The target is dihydroneopterin aldolase from the TACK group.

Target sequence: MREDPARRFFAQDLSDRERAAFEAGIALATLYHQFIGAPLPSTRRGVRALERAMEEAVKQQPYREHVEVHIERGGRRGRRGPYGYGSLTGEALRARVVVRYGRARVYAALRYVPELKFPLMYVERVEEC

Starting binder sequence: DRDFLALLFRAGIRQLLRYLLERIDNGEPDPEEKEKLRRRFEQLKEIAERSGAVDPDEIDDQETVVDVLLEAI

In silico complex, binder last:
Amino acid sequence: MREDPARRFFAQDLSDRERAAFEAGIALATLYHQFIGAPLPSTRRGVRALERAMEEAVKQQPYREHVEVHIERGGRRGRRGPYGYGSLTGEALRARVVVRYGRARVYAALRYVPELKFPLMYVERVEEC
Amino acid sequence: DRDFLALLFRAGIRQLLRYLLERIDNGEPDPEEKEKLRRRFEQLKEIAERSGAVDPDEIDDQETVVDVLLEAI
């Protein structure tokens, strides 16, 4: 059974926990870099549609059991760009992913941390399963 | 130029997303409009595939986004 054809390229002694954390970091970084700058809708219906679209796109790739996306700022009328929409910023984008690899499950998050002035990606928890 | 084609794909996707999100905000297009938007995505996909400079996972991600947004219209 070949569920991970890339395994032979990874360190021989890489643990499931280490691999799951690596994959969680890729998931969050991909979500951030693909979607920062996306047009923001002006309605909650539009924002929720965008959130669902991002969740489904990120979740379709390997090892990602769960993806949550929350955009804290809908398209506000007073903050429109030239064509009526603002853009998704790191301050507005929050996400959580759950990655399962082998016997490990990793919970990771992306959120703006005001104390750091930075959209931080970090592992919240690692568990064996 | 591979970099130029990748830029065209990404810019085209942003414009398509803008249009889809505006339709979600304001109203429902007719079936012919939905099909035209689908074809527009397929044109952009072909550009990305020919470029060789766009990660297939990125193409798949954007296709899923477009599919979800079309269903929401």

All structures here are computed, and every judgment of binding is a prediction drawn from them rather than a measurement.

The first variant, L21Y+L69T, is predicted to be strongly deleterious. In the parent sequence, L21 on helix 1 rests against target P39, P41 and L50, while L69 on helix 3 meets target A49 and A53. The variant cannot be placed reliably on the target. A bulky phenol and a small polar side chain may both suit this nonpolar surface poorly, but their effects cannot be separated.

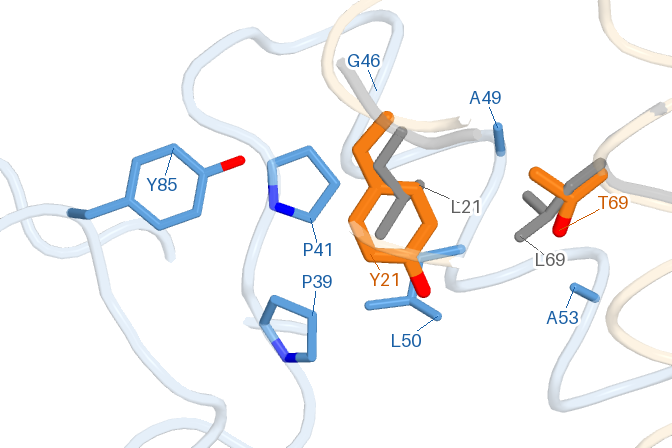
L21Y+L69T near target P39, P41, A49, L50 and A53, with old side chains in gray, new ones in orange and target residues in blue. These views use one predicted model apiece and draw its polar contacts as dashes; the text goes by what most predictions agree on, which may be fewer bonds.

With E22K+V68I, predicted affinity is much lower. Binder position 22 still touches target Y85, and position 68 still lies against target R52, A53 and E56. These unchanged contacts do not explain the loss, which could stem from the reversed charge, the added bulk or both.

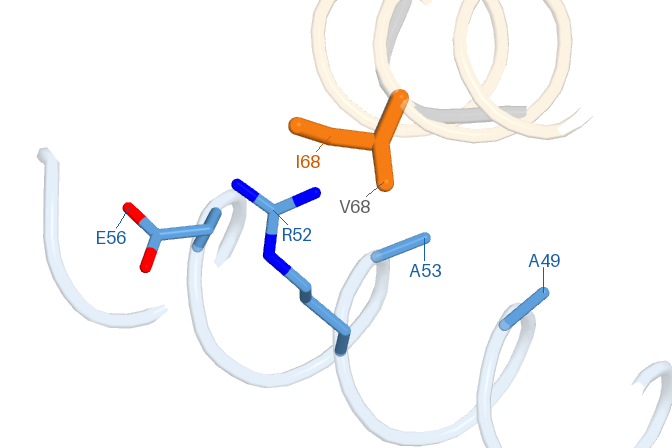
V68I beside target R52, A53 and E56.

R14L+L21E underperforms badly in silico. In the parent sequence, R14 on helix 1 donates hydrogen bonds to the backbone of target Q34 and I36, which a leucine side chain cannot do. Glutamate at binder position 21 would bring a charge to the nonpolar patch around target P39 and L50. Either could be costly, although no dependable model of the complex emerges to check this.

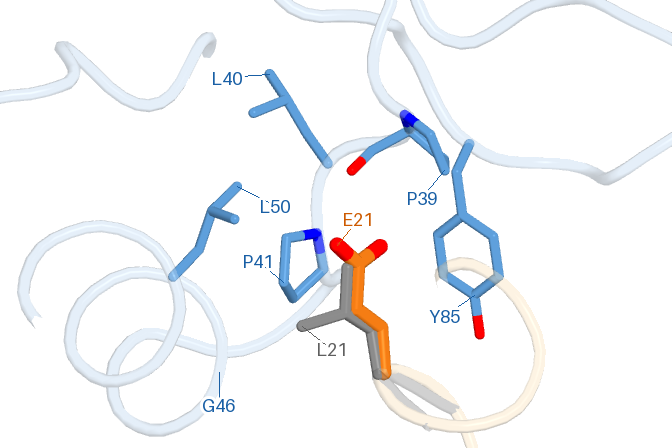
L21E among target P39, P41 and L50.

The single mutation E22R is predicted to be deleterious. Arginine lies against target Y85 as glutamate did, so no lost contact accounts for the result. Taken with the earlier lysine variant, it suggests that a positive charge is unwelcome at this point on helix 1.

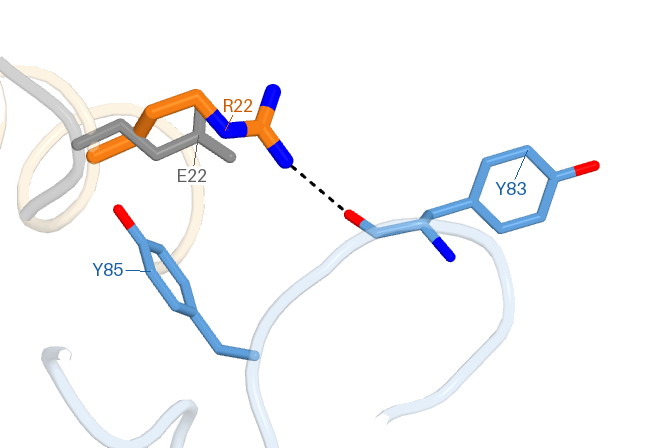
E22R with target Y83 and Y85.

I24L, further along helix 1, lowers predicted affinity sharply. Isoleucine touches both R45 and A49 of the target, whereas leucine keeps the packing and backbone hydrogen bond with R45 but loses A49. A new contact between binder E58 and target Q34 does not compensate. Because the two side chains are isomers, shape probably matters here beyond hydrophobicity alone.

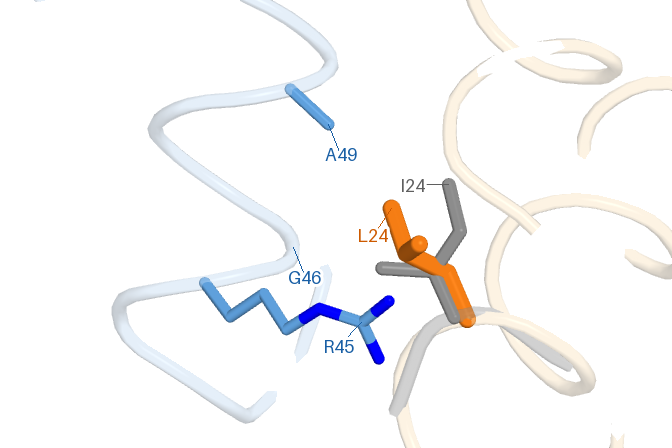
I24L next to target R45, G46 and A49.

The helix 3 variant T64E+L69H underperforms the parent sequence in silico. Binder T64 had lain against target E56 and A57 and hydrogen-bonded to Q60, but glutamate meets target Q34 instead. Position 69 leaves target A49 and A53 for P39 and L50, with the histidine bonding to the P39 backbone. The whole binder shifts, gaining contacts with target L40, Y83 and Y85 while its I24 loses target R45 and A49. The new arrangement appears to be a poor exchange.

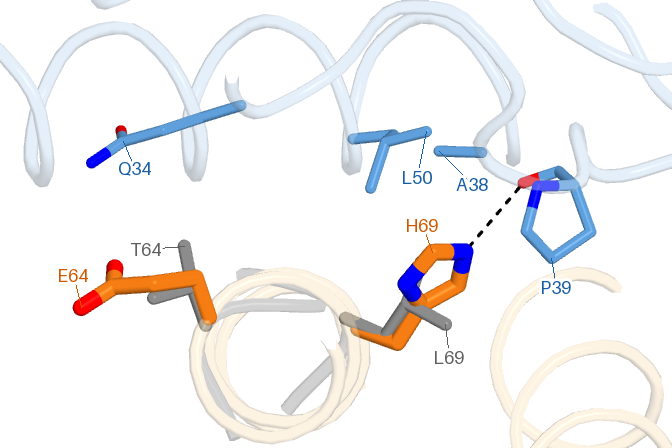
T64E+L69H near target Q34, A38, P39 and L50, with the old binder superimposed on the new pose.

D61L, also on helix 3, is predicted to be beneficial. The aspartate formed hydrogen bonds with target Q34, Q60 and Q61. Leucine gives these up, retains packing against Q34 and A57, and adds target F35. Burying a carboxylate carries a desolvation cost, so a nonpolar side chain beside the aromatic ring is plausibly worth more than those bonds. This variant becomes the parent sequence.

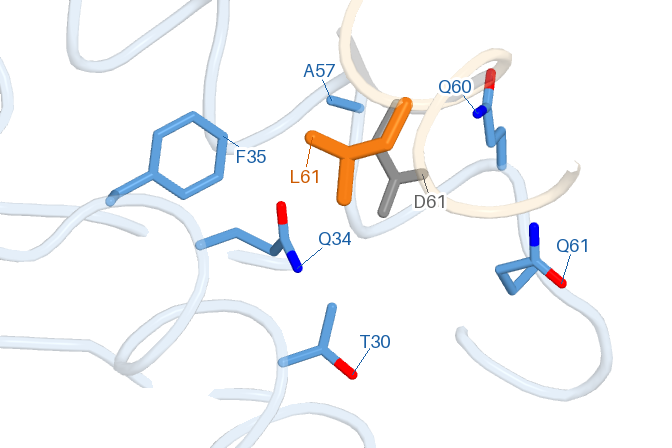
D61L surrounded by target Q34, F35, A57, Q60 and Q61.

On this background, E22I+L69F has far lower predicted affinity. Isoleucine preserves the contact with target Y85, and phenylalanine reaches target L50 in addition to A49 and A53. Elsewhere, however, binder R14 loses its hydrogen bonds to the backbone of target I36 and G37, suggesting that the local gain disturbs the fit along that loop.

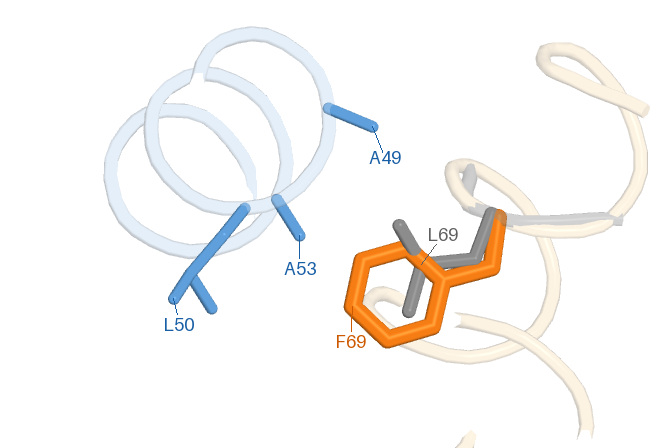
L69F, from E22I+L69F, against target A49, L50 and A53.

Near the binder's C terminus, A72V is predicted to be neutral. The backbone hydrogen bond to target R45 persists, and valine adds a contact with target A49. Extra packing at this spot seems to be worth little, and the mutation is not retained.

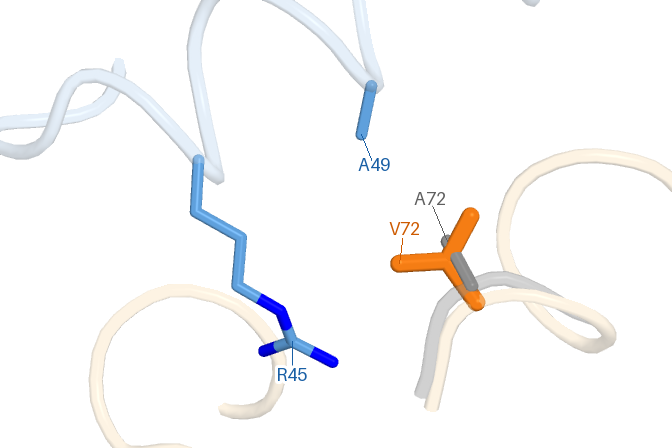
A72V alongside target R45 and A49.

L69F on its own is predicted to be highly deleterious. The ring again adds target L50 to the two alanine contacts, and binder R14 again loses its bonds to target I36 and G37. The backbone bond from binder D60 to target Q60 also disappears. Phenylalanine is thus sufficient for a large loss without E22I, perhaps because it is too bulky to let the binder seat as before.

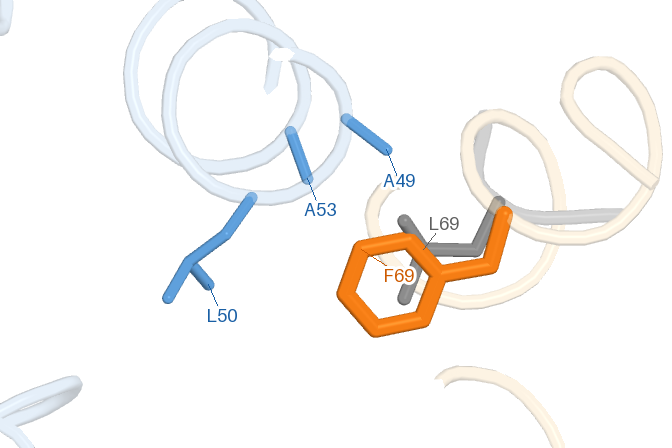
L69F alone, with target A49, L50 and A53.

D60N leaves predicted affinity essentially unchanged. The binder's aspartate bonded to target Q60 through its backbone, while asparagine makes no persistent contact with the target. That bond appears dispensable, and the parent sequence keeps D60.

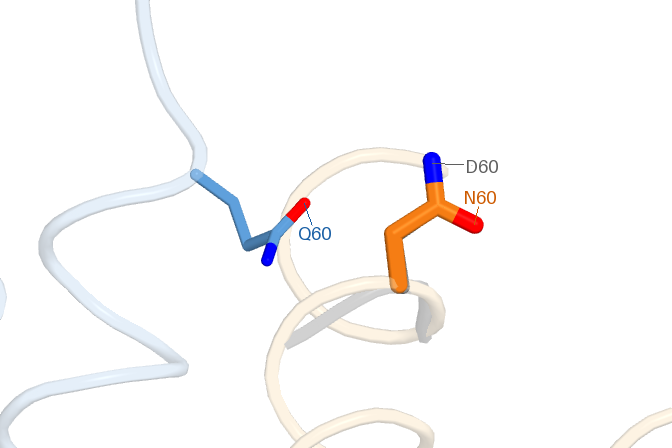
D60N near target Q60.

R18Y+L61A underperforms by a wide margin in silico. On helix 1, tyrosine trades the arginine's contact with target P39 for packing against Y83 and Y85 and a bond to the Y83 backbone, while binder E22 and D25 lose contacts with target Y85 and P41, respectively. Alanine at position 61 only grazes target Q34 and A57 and no longer reaches F35. Vacating the leucine's site is a likely cost, though the changes along helix 1 may contribute.

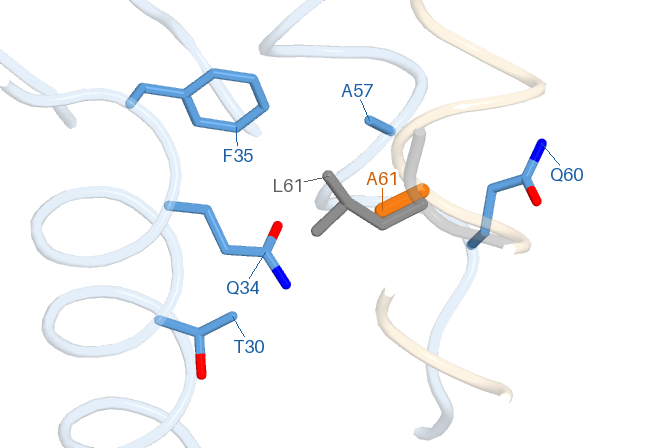
L61A facing target Q34, F35 and A57.

For R14E, predicted affinity is lower. Arginine touched target A38 and bonded to the backbone of Q34, I36 and G37, whereas glutamate finds no lasting partner. This is consistent with a carboxylate being unable to donate hydrogen bonds to backbone carbonyls or to offer much nonpolar surface instead.

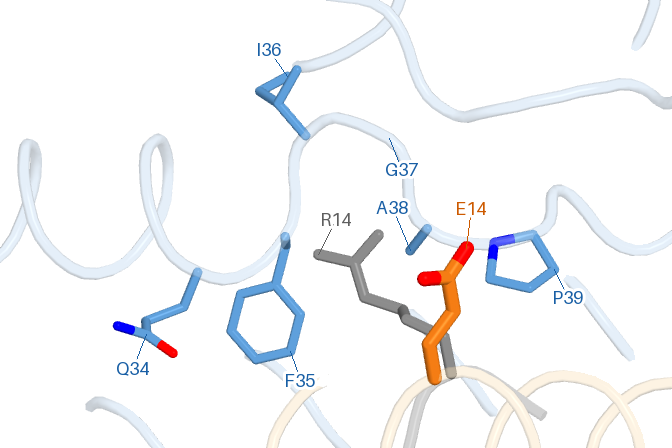
R14E beside the target segment from Q34 to P39.

R14F+E58L outperforms the parent sequence in silico. Phenylalanine replaces the arginine's hydrogen bonds with packing across target F35, G37, A38 and P39, and binder R10, one helical turn away, now bonds to the backbone of target H33, Q34 and I36. On helix 3, L58 settles against target Q34, which glutamate only brushed, while binder L61 loses its contact with that residue. The target loop may benefit from nonpolar cover while keeping a hydrogen-bond donor, but neither mutation can be credited alone. Both join D61L in the parent sequence.

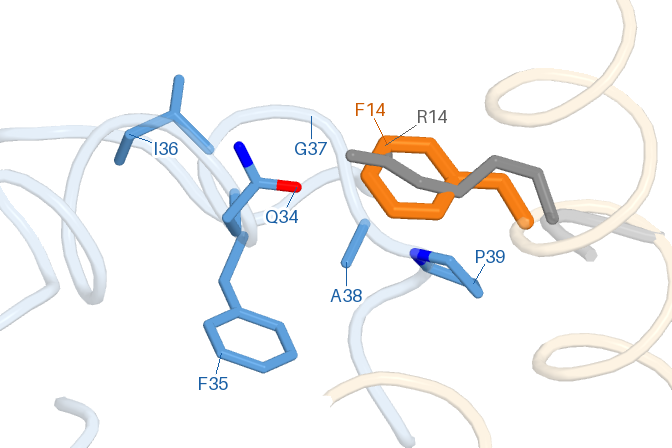
R14F with target F35, G37, A38 and P39.

Predicted affinity falls steeply with L21I+L61W. Isoleucine keeps target P39 and P41 but loses L50. Tryptophan extends beyond target F35 and A57 to T30, L31, Q34 and V58, and bonds to the A57 backbone. A wider footprint therefore does not ensure improvement: the indole may crowd its site, or the lost L50 contact may outweigh any gain.

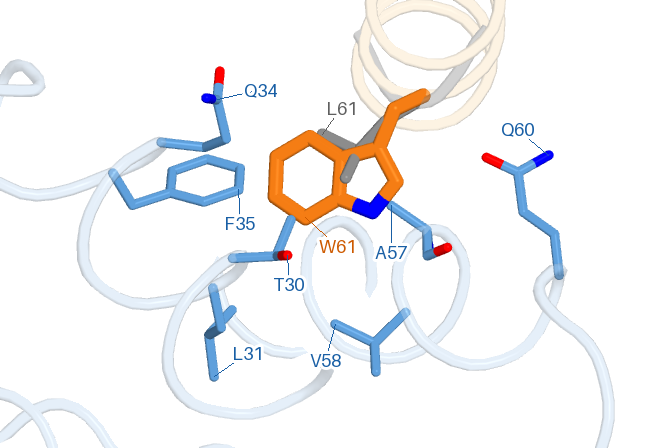
L61W amid target T30, L31, Q34, F35, A57 and V58.

L58F+V68P is predicted to be severely deleterious. In the parent sequence, L58 touches target Q34 and V68 touches target A53 and E56, but the variant has no well-defined binding mode. Proline lacks the amide hydrogen needed within a helix and may distort helix 3, although a contribution from phenylalanine cannot be excluded.

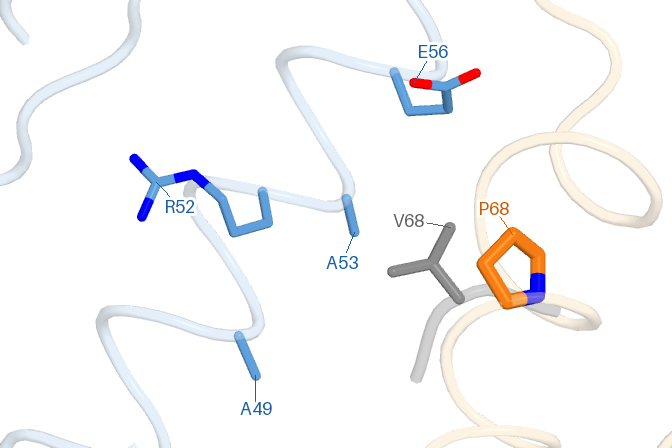
V68P opposite target A49, R52, A53 and E56.

V65F, in the middle of helix 3, underperforms in silico. Phenylalanine keeps the valine's contacts with target F35 and A53 and reaches L50 and M54, and binder Q62 gains a bond to target Q34. Meanwhile, binder L21 loses target L50, and binder R10 loses its bond to target H33. The ring seems to win its contacts at the expense of other binder residues.

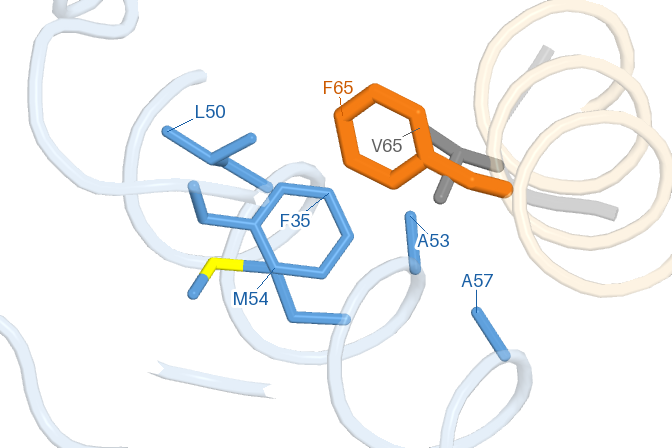
V65F among target F35, L50, A53 and M54.

The best design overall is R14F+E58L+D61L, which has a confidently modelled interface and much higher predicted affinity than the starting binder.

Final binder sequence: DRDFLALLFRAGIFQLLRYLLERIDNGEPDPEEKEKLRRRFEQLKEIAERSGAVDPDLIDLQETVVDVLLEAI

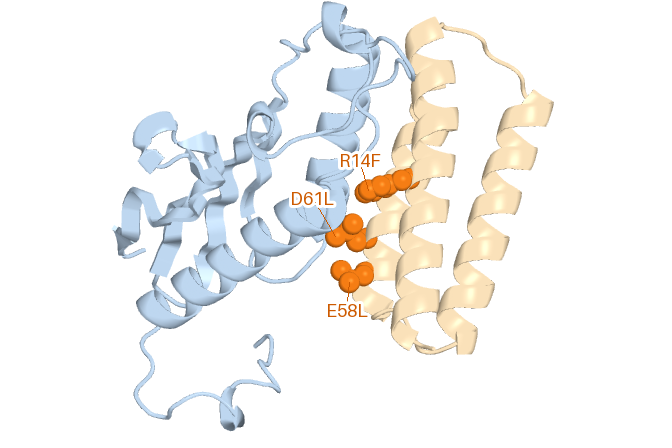
The final complex, with the target in pale blue, the binder in pale orange and side chains that differ from the start as orange spheres.

The predictions favor a binder that presents closely fitted nonpolar side chains on helices 1 and 3. The clearest case is leucine at position 61, against target F35 and A57. Phenylalanine at 14 and leucine at 58 are favored as a pair, with binder R10 supplying hydrogen bonds to the nearby target backbone. Around target A49, L50 and A53, the preferred binder residues are aliphatic and moderate in size: I24, V65 and L69, and probably L21 and V68, which are altered only in double variants. Polar contacts complete the modelled interface, with binder D25 bonding to target S42, T43 and Y85 and binder T64 to target Q60, though neither is tested alone.

The predictions disfavor phenylalanine at binder positions 65 and 69, leucine at 24, glutamate at 14 and a positive charge at 22. Less directly, the double variants argue against alanine or tryptophan at 61, polar residues at 21 or 69, and proline within helix 3. Added contacts are expected to help mainly where the rest of the interface stays seated.